The target is a putative rhodanese-like protein from bacteria.

Target sequence: MKFLYPISLLAAACLSAPALAQQGNPQIDYDGFAALTMELAETRTRHLIDLATFETMLARGDAVLLDTRSAAAFELGHIAGAINLPFSDFTDAKLAAVLGEDKGRAILIYCNNNFSDNLEPVVSKRAPLALNIPTFINLHGYGYTNVWELAEVVATADVDWVAAAPEPARGG

Starting minibinder: EAEQEARDARRDARMNRPQLLAEARRLIARQPPRFQPMHLELAEDFDPKQLRLHLKALNGSLRRRRRRAANGGDPDPFAR

All structures and outcomes here come from prediction, with nothing measured in a lab.

The first candidate changes the binder's P to A at position 48 and R to E at position 68, both in helix 4. Predicted binding is about the same, so the starting design remains the parent. Position 48 has no steady target contact either way. E68 gives up arginine's hydrogen bond to the target's V153 backbone and lies near the like-charged D158. A new salt bridge from binder R65 to target E152 may compensate.

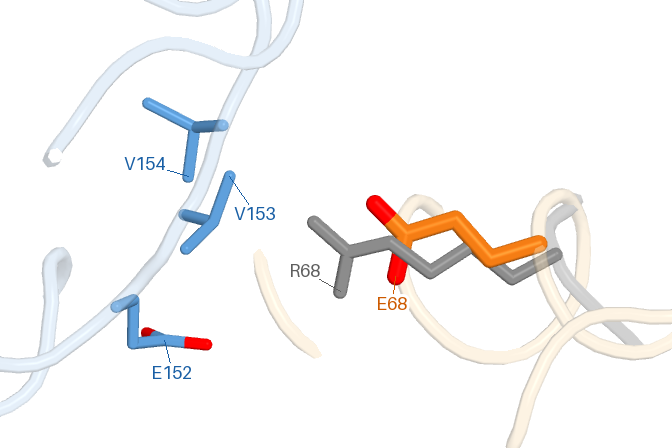
R to E at position 68 near target E152, V153 and V154, with the old side chain gray, the new one orange and the target blue. Only one of the repeated predictions is pictured each time, with dashes for its possible hydrogen bonds; the text goes by what most predictions agree on, which may be fewer bonds.

Changing Q to M at loop position 31 and L to M at position 42 in helix 3 makes predicted binding stronger, and this candidate becomes the parent. M31 grazes target D50 and A52, where glutamine made no lasting contact, while M42 rests on target T53 as leucine did. Methionine's flexible, nonpolar chain may fit the surface better, but neither change is isolated here.

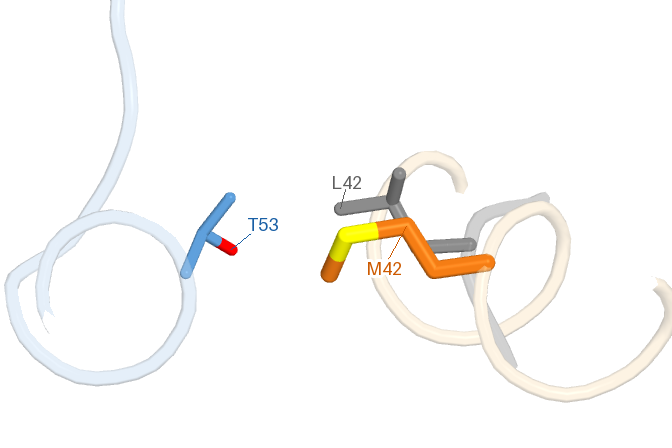
L to M at position 42, beside target T53.

With D to N at loop position 74, computed binding holds level and the parent stays. Neither side chain engages the target steadily, so the lost charge appears to matter little.

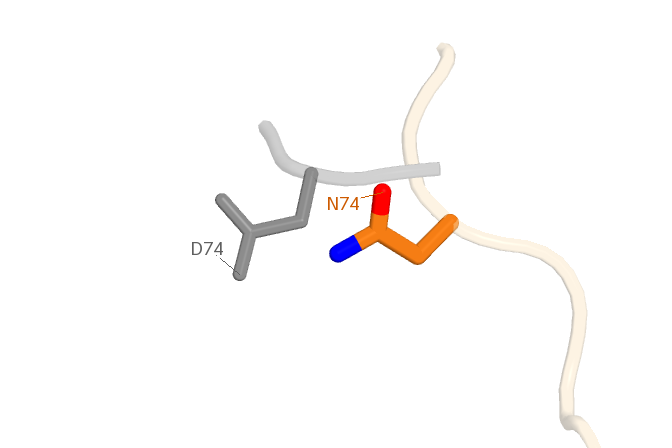
D to N at position 74, with the old binder laid onto the new pose and no target residue close enough to draw.

M to I at position 31 leaves predicted binding essentially unchanged, and M31 is kept. Isoleucine still brushes target D50 but no longer A52, which suggests that this marginal site accepts either hydrophobic shape.

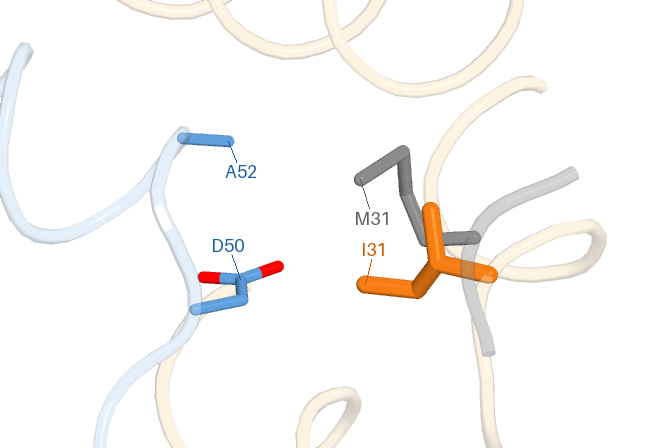
M to I at position 31, with target D50 and A52.

The next candidate changes F to H at loop position 78, and computed binding hardly moves. F78 has no steady contact in this parent, whereas histidine hydrogen-bonds to the backbone of target A151 and V153 and lies against E152 and V153. These added contacts bring no evident gain, and the change is dropped.

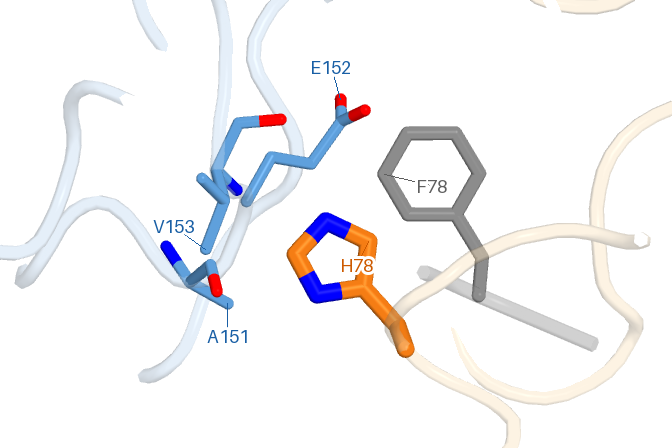
F to H at position 78 near target A151, E152 and V153, with the old binder laid onto the new pose.

When F goes to A at position 35 in helix 3, computed binding goes down. The ring covers target I49, D50 and A151, while alanine only just reaches D50. The binder shifts and picks up contacts elsewhere, but these apparently cannot replace the large nonpolar side chain. F35 stays.

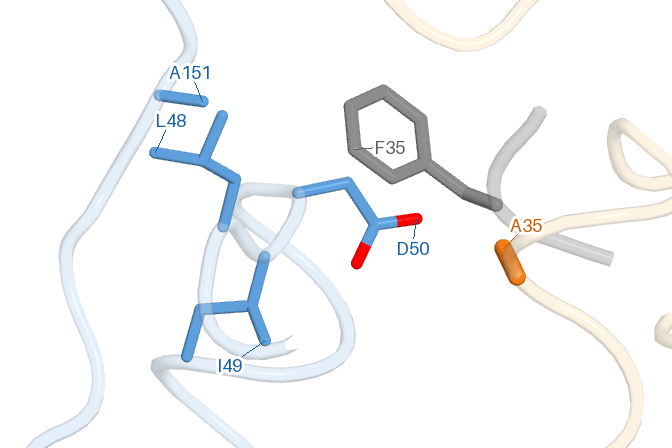
F to A at position 35, with target L48, I49, D50 and A151.

Two changes in helix 4, L to F at position 53 and H to R at position 54, make predicted binding much weaker. In the parent, which is retained, L53 lies against target A59 and R60, and H54 against target T56. The candidate has no reliable placement. A bulkier ring or a positive charge near the target's R60 could be responsible, but the two cannot be separated.

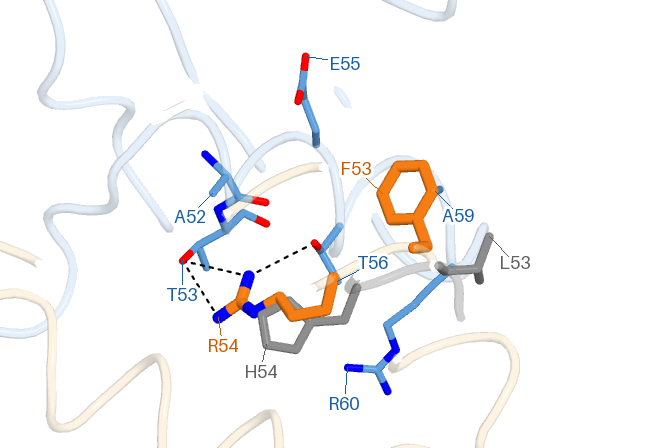
L to F at position 53 and H to R at position 54, with target A52, T53, E55, T56, A59 and R60.

Predicted binding is weaker with M to E at position 42, so methionine stays. Glutamate replaces packing against target T53 with a hydrogen bond to it. Meanwhile, binder M38 loses target W148, and binder H39 loses its packing on target A52 and T53. The polar bond probably does not repay the cost of putting a charge into this packed patch.

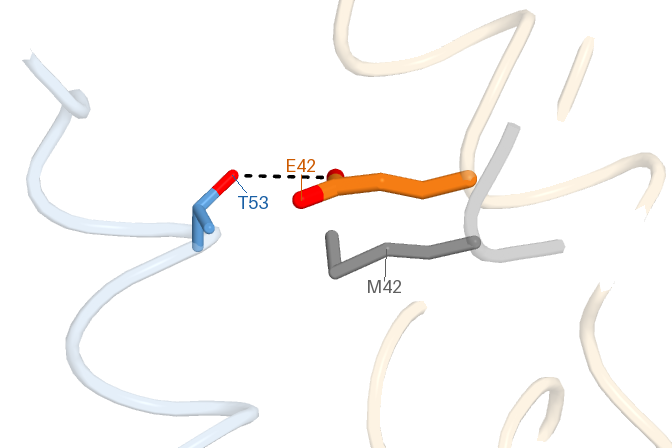
M to E at position 42, beside target T53.

Another candidate combines Q to K at position 50 with L to D at position 58, both in helix 4. Computed binding goes down sharply, and neither is kept. The parent's Q50 only skims target R60, and its L58 skims target A52. The new complex is too uncertain to interpret, though lysine could repel R60 and aspartate is poor at both nonpolar packing and supporting a helix.

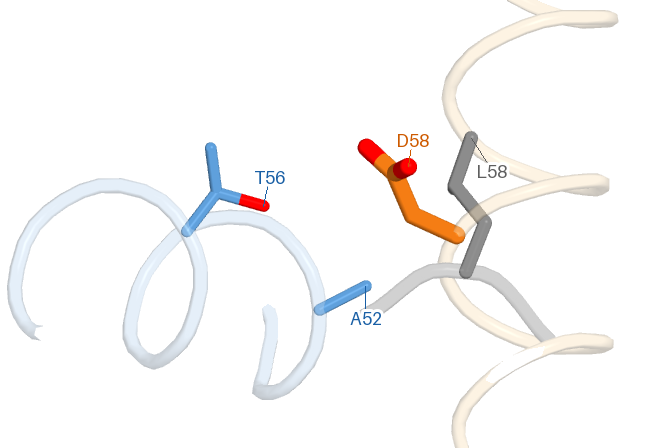
L to D at position 58, with target A52 and T56.

H to L at position 39 in helix 3, together with N to R at position 59 in helix 4, makes predicted binding much stronger and gives a new parent. H39 hydrogen-bonds to target D50 and T53, whereas L39 packs against target T53 and T56. The binder settles into a different position, with M42 moving from target T53 to T56, M57 and R60, and F46 gaining target A59. Leucine plausibly allows better nonpolar packing along the target's helix. Position 59 has no steady contact before or after, but an indirect contribution remains possible.

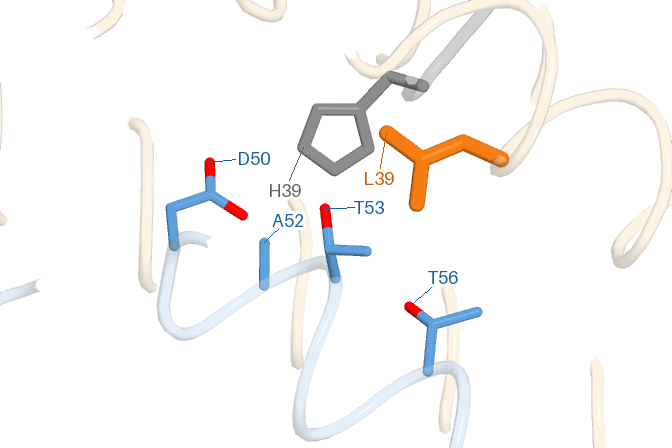
H to L at position 39, with target D50, A52, T53 and T56.

Reverting M to L at position 42 sends computed binding far down, so M42 is retained. Leucine keeps target T56 and R60 but loses M57, and binder R68 stops packing against target E152. This single change suggests that hydrophobicity is not enough here, and that methionine's longer, unbranched reach matters.

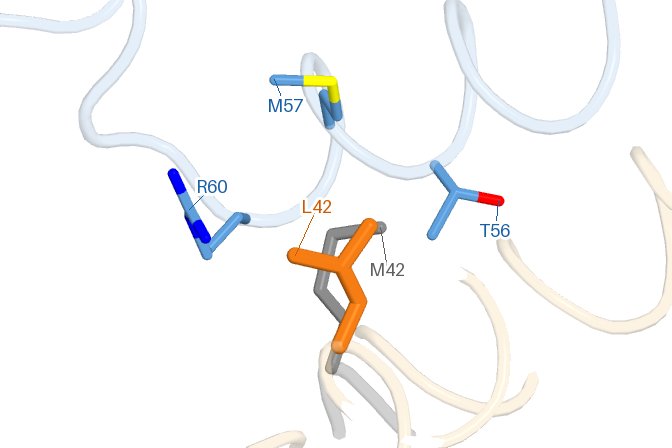
M to L at position 42, with target T56, M57 and R60.

The binder next takes R to D at position 34 in helix 3 and F to Y at loop position 46. Predicted binding is far weaker, and the parent stands. R34 donates a hydrogen bond to the target's T45 backbone, and F46 sits against target T56, A59 and R60. Aspartate cannot donate that bond, and tyrosine adds a hydroxyl to a packing ring. With no dependable model of the complex, either could be the cause.

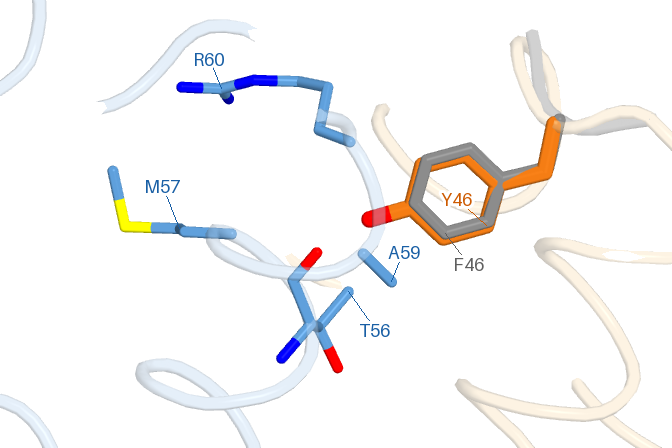
F to Y at position 46 near target T56, M57, A59 and R60, with the variant laid onto the earlier design's pose.

Pairing R to L at position 34 with M to K at position 42 also lowers computed binding greatly, and both are discarded. No trustworthy pose emerges. Leucine cannot make arginine's bond to target T45, and lysine would bring a charge to methionine's place beside target M57 and R60. This fits a preference for an uncharged residue at 42, without isolating it.

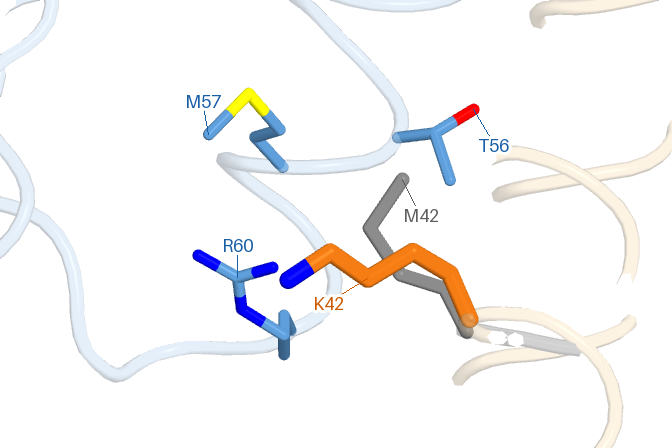
M to K at position 42 near target T56, M57 and R60, with the variant laid onto the earlier design's pose.

For F to W at position 46 plus R to A at position 64 in helix 4, predicted binding is much weaker, leaving the parent in place. The candidate docks with little certainty. R64 packs against target L51 and D158 and forms a salt bridge with E152, and alanine has neither the reach nor the charge for that. The larger ring at 46 may also contribute.

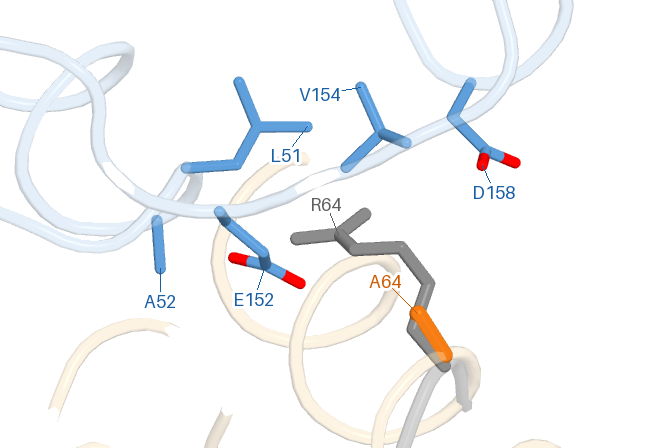
R to A at position 64 near target L51, A52, E152, V154 and D158, with the variant laid onto the earlier design's pose.

Computed binding goes up with H to M at position 54, and this candidate becomes the parent. Histidine both hydrogen-bonds to target T56 and packs against it, while methionine keeps only the packing. The bond therefore seems dispensable, and a flexible nonpolar chain may suit the threonine's methyl group better.

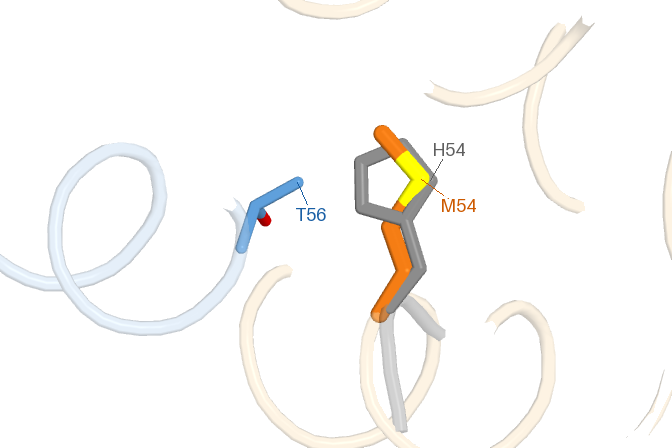
H to M at position 54, beside target T56.

A candidate with F to W at position 46 and A to R at position 57 in helix 4 has far weaker predicted binding and is set aside. W46 keeps target T56 but trades R60 for A59. R57 keeps alanine's contact with target E55, adding a salt bridge to it and packing against A52. Helix 3 contacts rearrange, with binder F35 gaining new partners but losing target D50, M38 losing target W148, and L39 losing target T53. Added bulk at either changed site may disturb the fit.

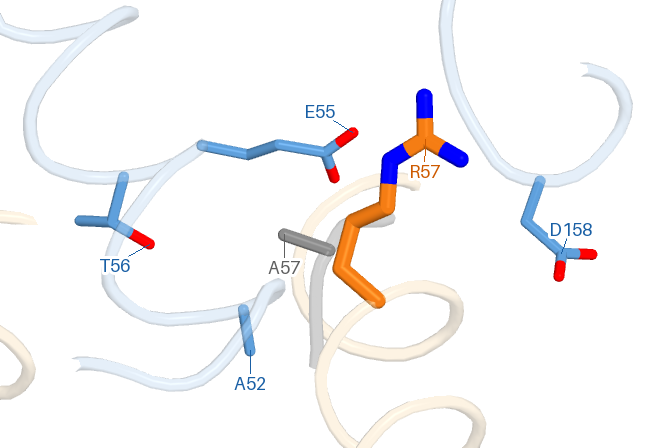
A to R at position 57, with target A52, E55, T56 and D158.

On its own, A to L at position 57 makes computed binding go down, and alanine stays. Both side chains touch target E55, and binder M38 gains target M57, so the contacts do not explain the decline. Taken with the arginine candidate, it hints that a small residue fits best.

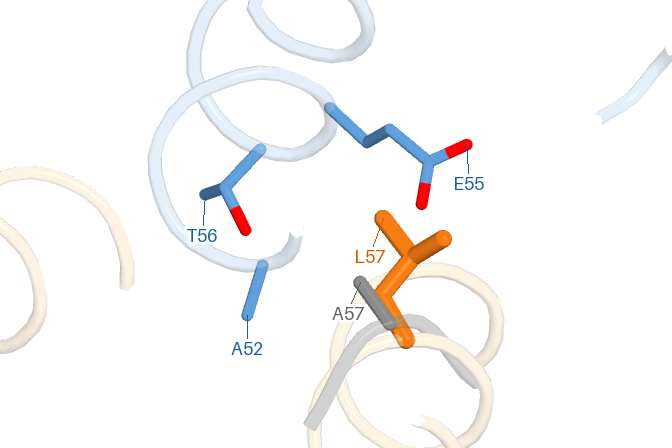
A to L at position 57, with target A52, E55 and T56.

The best design overall carries Q to M at position 31, H to L at 39, L to M at 42, H to M at 54 and N to R at 59. Its predicted binding is far stronger than the starting design's, and its interface is modelled with confidence.

Final sequence: EAEQEARDARRDARMNRPQLLAEARRLIARMPPRFQPMLLEMAEDFDPKQLRLMLKALRGSLRRRRRRAANGGDPDPFAR

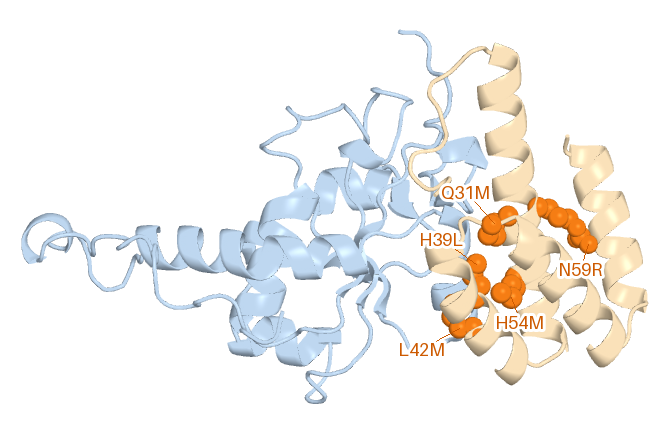
The whole final complex, with the target pale blue, the binder pale orange and side chains that differ from the start as orange spheres.

The predictions favor nonpolar packing along the target's helix from T53 to R60. The binder supplies this through L39, M42, F46, L53 and M54, with a large ring at position 35 on target I49 and D50, and M38 on target W148. Single changes best support phenylalanine at 35, methionine at 42 and 54, and a small alanine at 57. At the acidic patch, binder R64 and R68 pair with target E152 and R67 with target D158, although no change tests these arginines alone.

The predictions argue against shrinking position 35, putting leucine or a charge at 42, or enlarging 57. Replacing the binder's R34, F46, Q50, L53, L58 or R64 also calls for caution, though that evidence comes only from paired changes. Positions 31, 74 and 78 tolerate the alternatives tried. Along the target's helix, a well-fitting nonpolar side chain appears to count for more than an extra hydrogen bond or salt bridge.